A histidine in a loop just ahead of the histidine-triad motif is the most distinctive residue of this site on the target, a HIT family protein from an unclassified Paenibacillus. The binder was a nanobody (VHH), and residues are numbered sequentially along each chain rather than by an antibody scheme.

Target sequence: MKSIYNLINLKEIEMENCEYCNIILEHQKVLIENDHCKYLQLLKPEIEGSGIIIPKEHRETVFDLSEEEWNSTLSLLKEIKVILDRDIKPDGYNVGWNCGSVGGQHVFHAHMHVIPRF

Starting nanobody: EVQLVESGGGLVQAGDSLRLSCTASGRISSSAPIAWFRQAPGKEREFVSVIFLGDGYTDYADSVRGRFSISADSAKNTVYLQMNSLKPEDTAVYYCAVVGPFGFGLPDEEGYYGHWGQGTQVTVSS

This is the structural model for those sequences.
């Protein structure tokens, strides 16, 4: 009979240590969510209004999203743009994904950056 | 608050080696990219090297590739830059930087990084 440690697989350990699976409310806030995604901002942002859209399930990159998760991402992005246009009135946005370390990804839970520009 | 402290700079001769250290304190992701940049007098700050703590990926500016080596000691929250075969054109203030929580862009760009150290001077005489 295996010990309780032997029953924990490596994927469960990665999810337990994932910042976006285990959101720390002292540093981050969830502003909006829908069926499959959450929108997060830092409590002390480096860029006013910047945040990320993440799937609720642990997916590594945008390439691992289901169609439902992708559609939920788009829906949330549209809602977020309405809110940010109203509240801080940016002149434009950077929207995108870092995928893999060479592409700048450093948290391996898929996240779309939404960065207002002035 | 994240703080970065560089050390190990100094005055050396061309061909010598130096090892810089960057020690981080505060809340830093265990997978955070940490980079070295440098700024020579009268020039813009330029990328030197990066290490991704999560998967060990490293990259280097072409001007230092093969001479400089970046490494990390996660137990000490410290990143090292081993600089071999130093040249007078390596003279600069060397800064370490770490990505902020929502860093976006390319790892060889200043804008990718959210927290910067104060720098350590490296001077290479001929």
């Amino acid at each position: 009979m295996k010990s309780i440690y032997n029953l924990i697989n490596l994927k469960e350990i990665e999810m337990e240590n994932c910042e976006y699976c285990n959101i720390i409310l002292e540093h981050q806030k969830v502003l909006i969510e829908n069926d499959h995604c959450k929108y997060l901002q830092l409590l002390k942002p480096e860029i006013e209004g910047s945040g990320i859209i993440i799937p609720k399930e642990h997916r590594e990159t945008v390439f691992d999203l289901s169609e439902e998760e992708w559609n939920s991402t788009l829906s949330l992005l549209k809602e977020i743009k309405v809110i940010l246009d109203r509240d801080i009135k940016p002149d434009g946005y950077n929207v995108g994904w870092n995928c893999g370390s060479v592409g700048g990804q450093h948290v391996f839970h898929a996240h779309m950056h939404v960065i207002p520009r002035f | 608050e994240v703080q970065l402290v560089e050390s190990g700079g100094g005055l050396v001769q061309a061909g010598d080696s130096l090892r810089l250290s960057c020690t981080a304190s505060g809340r830093i992701s265990s997978s955070a990219p940490i980079a070295w940049f440098r700024q020579a007098p009268g020039k813009e700050r330029e990328f030197v090297s990066v290490i991704f703590l999560g998967d060990g990926y490293t990259d280097y500016a072409d001007s230092v590739r093969g001479r400089f080596s970046i490494s990390a000691d996660s137990a000490k929250n410290t990143v090292y830059l081993q600089m071999n075969s130093l040249k007078p054109e390596d003279t600069a203030v060397y800064y370490c930087a770490v990505v902020g929580p929502f860093g976006f862009g390319l790892p060889d760009e200043e804008g990718y990084y959210g927290h910067w150290g104060q720098g350590t001077q490296v001077t290479v005489s001929s």

Nothing was measured in a laboratory, and every structure and outcome described here was computed. The starting design could not be placed on the target with confidence. Each mutant carried a single edit and was compared with the baseline, meaning the best design up to that point.

## Mutant 1: position 102

According to the prediction, the mutant with F to P at position 102 bound the target better than the baseline. With phenylalanine at this CDR3 position there had been no reliable pose, whereas the proline packed against target I115, a hydrophobic strand residue. Proline offers a compact nonpolar ring and restricts the backbone, so it may have both suited this surface and helped to shape the loop. Without an earlier pose to compare, these effects could not be separated. The edit was carried forward.

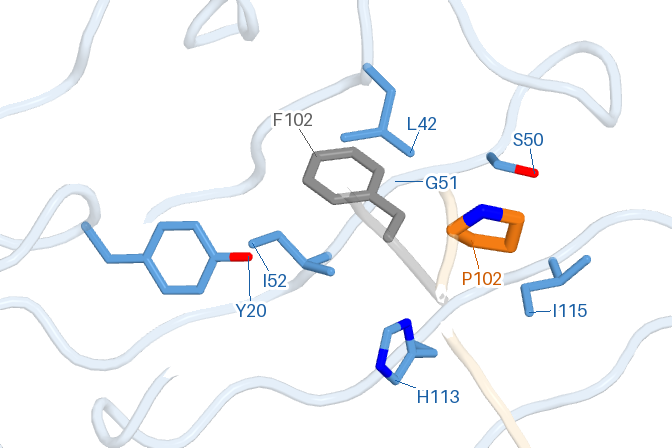
F to P at binder position 102, with the old side chain in gray, the new one in orange, and target residues including L42, S50, H113 and I115 in blue. In every panel, a dashed line is a polar contact in that particular model; some don't hold up in repeat predictions, and the text doesn't count them.

## Mutant 2: position 101

For the mutant with P to E at position 101, predicted affinity rose relative to the baseline. The CDR3 proline had only grazed target L42, K44 and E46. The glutamate formed hydrogen bonds with target E46 through its backbone, including a main-chain to main-chain pairing. Elsewhere, binder R27 gained packing on target H27, binder P102 settled against target S50, and binder H115 hydrogen-bonded to target E46.

Proline has no amide hydrogen to donate, so the benefit probably came from freeing the backbone rather than from placing one negative charge near another. The edit was kept.

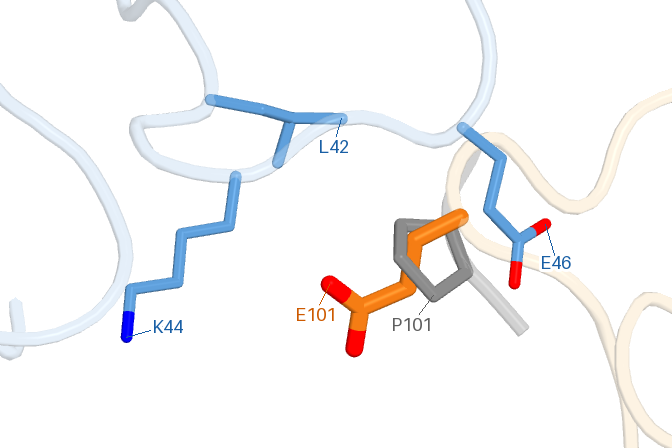
P to E at binder position 101, shown with target L42, K44 and E46.

## Mutant 3: position 57

The binder was next modified by Y to I at position 57, and its computed affinity fell. In CDR2, the tyrosine had lain against target S101 and V102, in a short helical stretch. Isoleucine lost V102 and only brushed S101, and binder F52 ceased to pack on target H106. Although hydrophobic, a short branched side chain apparently could not replace the reach and flat face of the ring. The baseline kept its tyrosine.

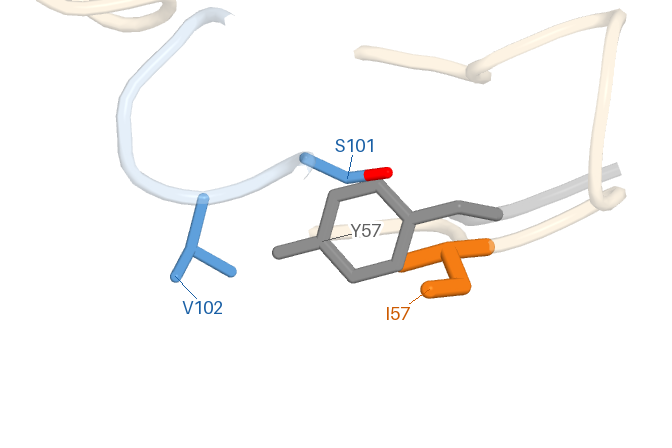
Y to I at binder position 57, shown with target S101 and V102.

## Mutant 4: position 55

Against the baseline, D to N at position 55 came out ahead in predicted binding. Both side chains hydrogen-bonded from CDR2 to target S101, and the mutant also gained packing between binder S31 and target H106. Asparagine is about the size of aspartate but is neutral and can donate as well as accept hydrogen bonds. Burying it may have cost less than burying a charge, although the unchanged local contact did not establish this. N55 joined the baseline.

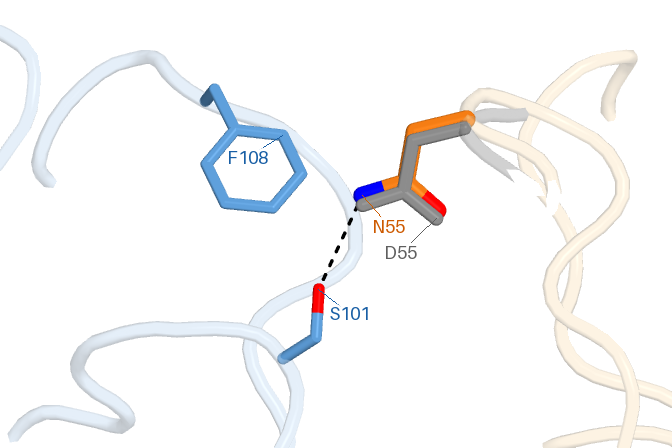
D to N at binder position 55, shown with target S101 and F108.

## Mutant 5: position 57

Put simply, Y to W at position 57 left the modelled binder holding the target about as tightly as before. Tryptophan covered target S101 and V102 just as tyrosine had. Taken with the isoleucine mutant, this suggested that an aromatic face mattered here, while neither the tyrosine hydroxyl nor a larger ring offered a clear advantage. The edit was not adopted.

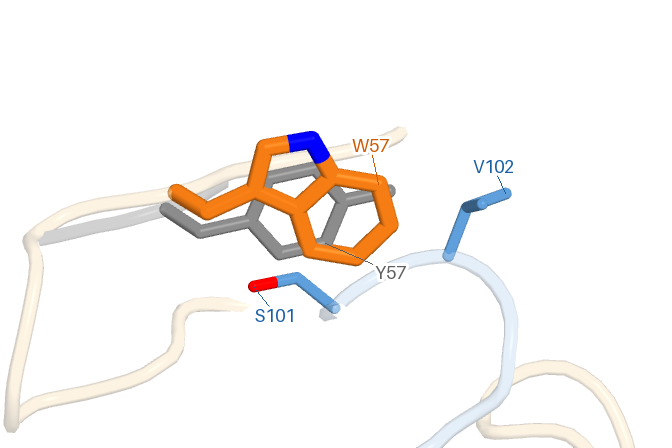
Y to W at binder position 57, shown with target S101 and V102.

## Mutant 6: position 100

The prediction had the mutant with G to Y at position 100 binding far worse than the baseline. The CDR3 glycine had made only glancing contact with target E46, yet with tyrosine the complex no longer had a dependable pose. Position 100 directly precedes the backbone that pairs with target E46, and a bulky ring may have crowded that segment or disfavored a conformation open to glycine. The glycine stayed.

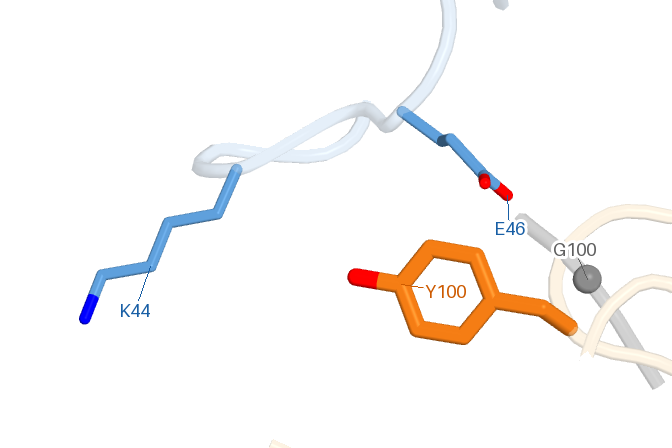
G to Y at binder position 100, shown with target K44 and E46.

## Mutant 7: position 103

With G to Y at position 103, computed affinity dropped below that of the baseline. The backbone of this CDR3 glycine had hydrogen-bonded to target N98. Tyrosine gave up that bond, but packed on target H106 and H113, hydrogen-bonded to target H111, and made a backbone hydrogen bond to H113. Binder P102 gained packing on target L42, while binder S31 exchanged its packing on target H106 for a hydrogen bond.

These additional contacts did not yield a better design. A plausible reading is that accommodating the ring among the histidines pulled the loop out of its close backbone fit with target N98. The edit was discarded.

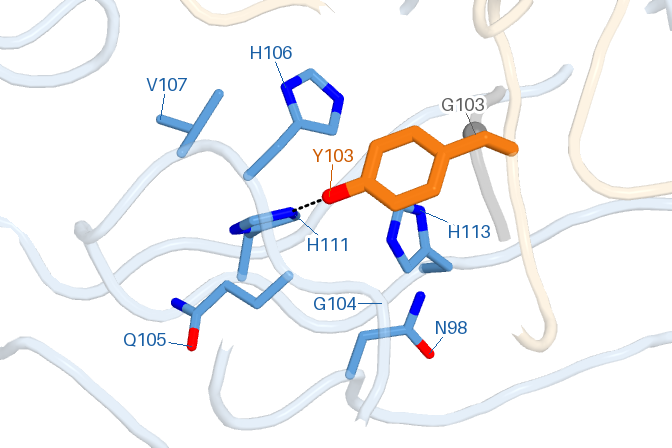
G to Y at binder position 103, shown with target residues including N98, H106, H111 and H113.

## Mutant 8: position 106

The edit L to P at position 106 was then introduced, and predicted affinity increased. The CDR3 leucine had packed on target G103, whereas proline only skimmed target V102 and G103. A hydrogen bond from binder S29 to target E19 also disappeared. The contacts therefore did not explain the gain. One possibility is that proline stiffened a glycine-rich loop in a shape suited to the site. P106 became part of the baseline.

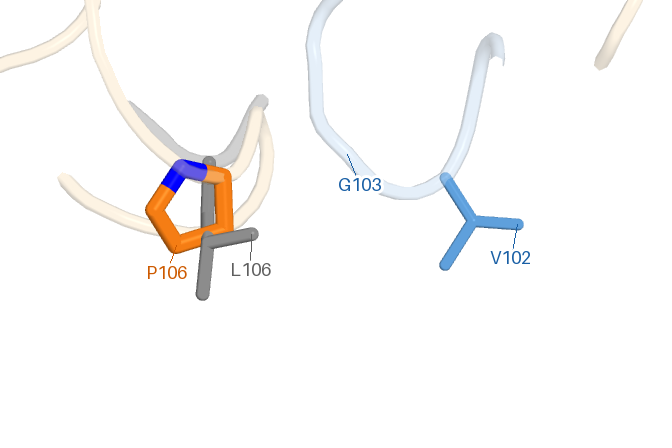
L to P at binder position 106, shown with target V102 and G103.

## Mutant 9: position 57

Set against the baseline, Y to Q at position 57 lost heavily in predicted binding. Glutamine hydrogen-bonded to target S101 but gave up the tyrosine's packing on both S101 and V102. A flexible polar side chain seemed a poor substitute for a ring lying across this surface, consistent with tryptophan being tolerated and isoleucine falling short. Y57 was again retained.

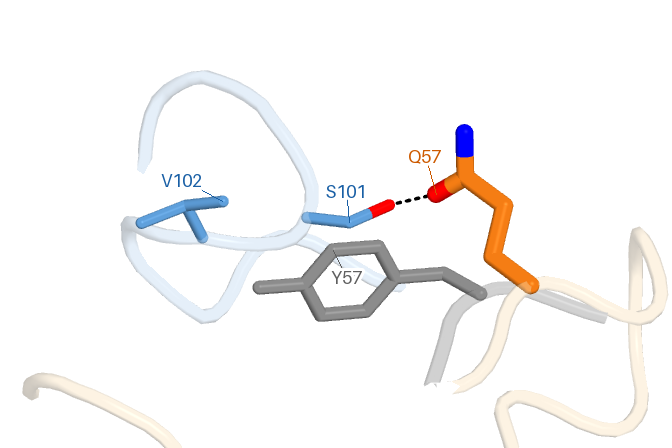
Y to Q at binder position 57, shown with target S101 and V102.

## Mutant 10: position 100

In short, G to N at position 100 was predicted to make the binder hold the target much less tightly. Like glycine, asparagine made only marginal contact with target E46, but the neighboring binder E101 lost a backbone hydrogen bond to that residue. Binder S29 regained its hydrogen bond to target E19, evidently without compensating. Even a modest side chain thus appeared to disturb this part of CDR3, and the edit was rejected.

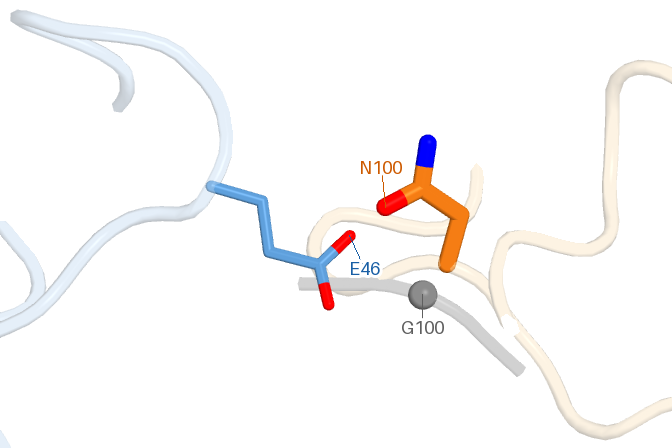
G to N at binder position 100, shown with target E46.

## Mutant 11: position 112

By prediction, the mutant with Y to G at position 112 bound far more weakly than the baseline. This CDR3 tyrosine had packed on target G104, hydrogen-bonded to its backbone, and formed another hydrogen bond with target H106. Glycine made no persistent contact, and binder P107 also lost its packing on target G104. A glycine in the target leaves its backbone exposed, which probably suited a flat ring tipped with a hydroxyl. The baseline was unchanged.

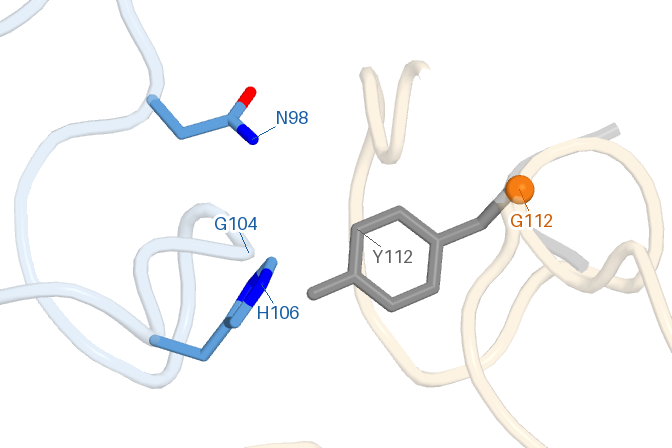
Y to G at binder position 112, shown with target N98, G104 and H106.

## Mutant 12: position 112

For Y to A at position 112, modelled affinity fell sharply relative to the baseline. Alanine kept none of the tyrosine's contacts with target G104 and H106, and binder P107 again came away from G104. Since alanine is less flexible than glycine, the shared loss pointed to the missing side chain rather than to a loosened backbone. Neither mutant separated the role of the ring from that of the hydroxyl. The tyrosine was kept.

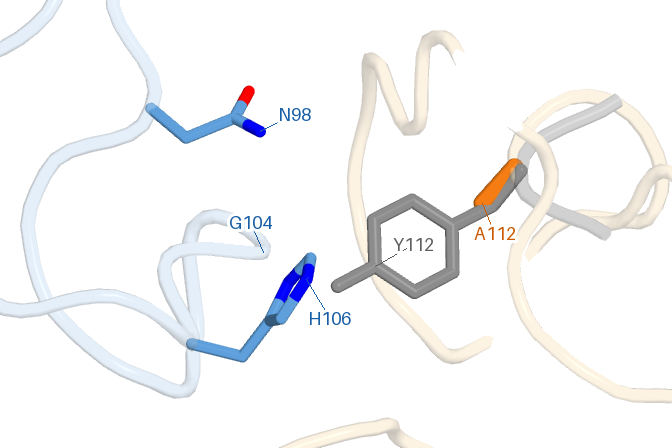
Y to A at binder position 112, shown with target N98, G104 and H106.

## Mutant 13: position 101

The binder was modified by E to P at position 101, restoring the starting residue, and its predicted affinity declined. Proline packed on target L42 and E46, but the backbone hydrogen bonds to E46 were gone. Packing was also lost between binder R27 and target H27, binder S31 and target H106, and binder P102 and target S50. This mirrored mutant 2 in a later background and supported the inference that backbone pairing was worth more here than nonpolar contact. E101 remained.

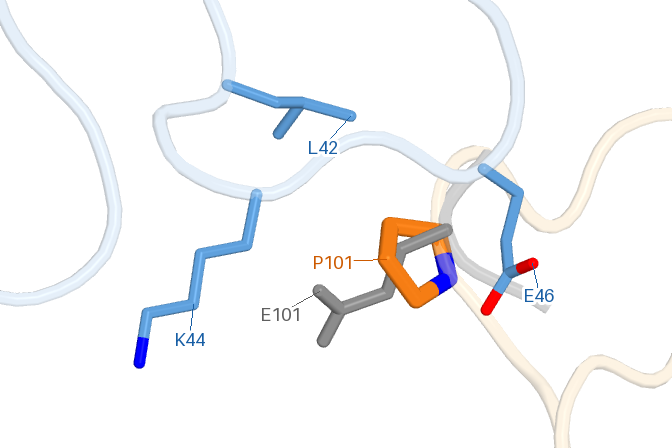
E to P at binder position 101, shown with target L42, K44 and E46.

## Mutant 14: position 100

Compared with the baseline, G to Q at position 100 lost by a wide margin in computed binding. Glutamine lightly touched target I47 as well as E46, which glycine had already brushed. Binder E101 gained packing on target L42, but binder V99 lost its packing on target H106. Tyrosine, asparagine and glutamine had each disrupted the modelled complex in a different way, suggesting that the loop needed glycine's small size or backbone freedom. The edit was not carried forward.

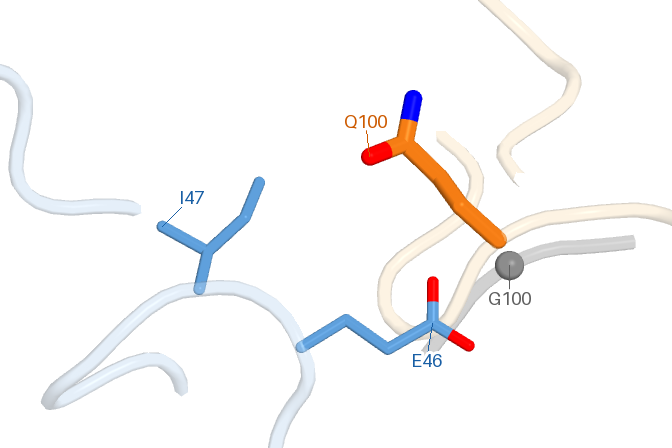
G to Q at binder position 100, shown with target E46 and I47.

## Mutant 15: position 29

Put simply, S to K at position 29 left the predicted grip on the target about the same. The CDR1 serine had been in only faint contact with target E19. Lysine formed a salt bridge with E19 and packed on target H27, but binder S31 lost its hydrogen bond to the backbone of target H106. The gain and loss may have cancelled, or the salt bridge may have been too exposed to water to contribute much. The serine was retained.

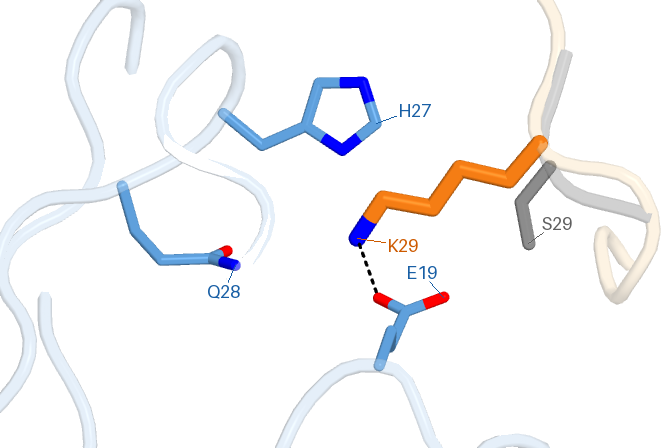
S to K at binder position 29, shown with target E19, H27 and Q28.

## The final design and the site's preferences

The best design overall was mutant 8, which combined F to P at position 102, P to E at position 101, D to N at position 55 and L to P at position 106. It was predicted to bind far better than the start, and its interface was modelled with confidence.

Final nanobody: EVQLVESGGGLVQAGDSLRLSCTASGRISSSAPIAWFRQAPGKEREFVSVIFLGNGYTDYADSVRGRFSISADSAKNTVYLQMNSLKPEDTAVYYCAVVGEPGFGPPDEEGYYGHWGQGTQVTVSS

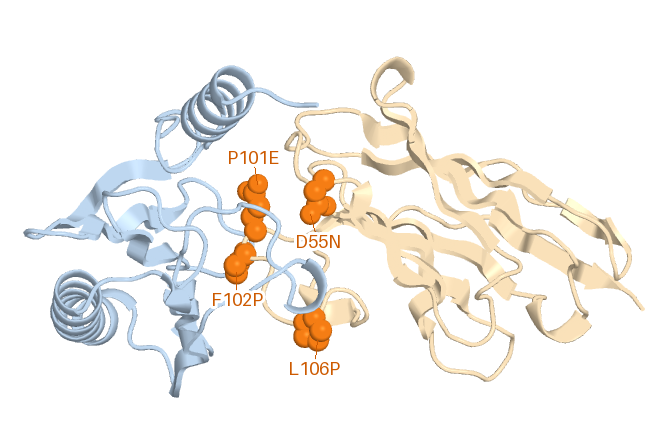
The whole final complex, with the target in pale blue, the binder in pale orange and the side chains that differ from the start as orange spheres.

In the final model, target H106 was surrounded by binder S31, P33, F52, V99 and Y112. Binder F104 lay against target N94, G96, H113 and I115, the backbones of binder G103 and G105 hydrogen-bonded to target N98, and binder R27 and H115 engaged target H27 and E46, respectively. Of these binder residues, only G103 and Y112 were edited, so the importance of the others rested on the modelled structure alone.

The predictions favored a CDR3 that fitted the target closely through its backbone: glycine at 100 and 103, a residue at 101 able to pair its main chain with target E46 (glutamate served), proline at 102 against target I47, S50 and I115, and proline at 106. They also favored tyrosine at 112 for target G104 and H106, an aromatic ring at 57 over target S101 and V102, and neutral asparagine at 55 beside target S101. They argued against adding side chains at 100, a bulky ring at 103, proline at 101, truncation at 112, and aliphatic or polar replacements for the ring at 57, and they gave no reward for a salt bridge from position 29 to target E19.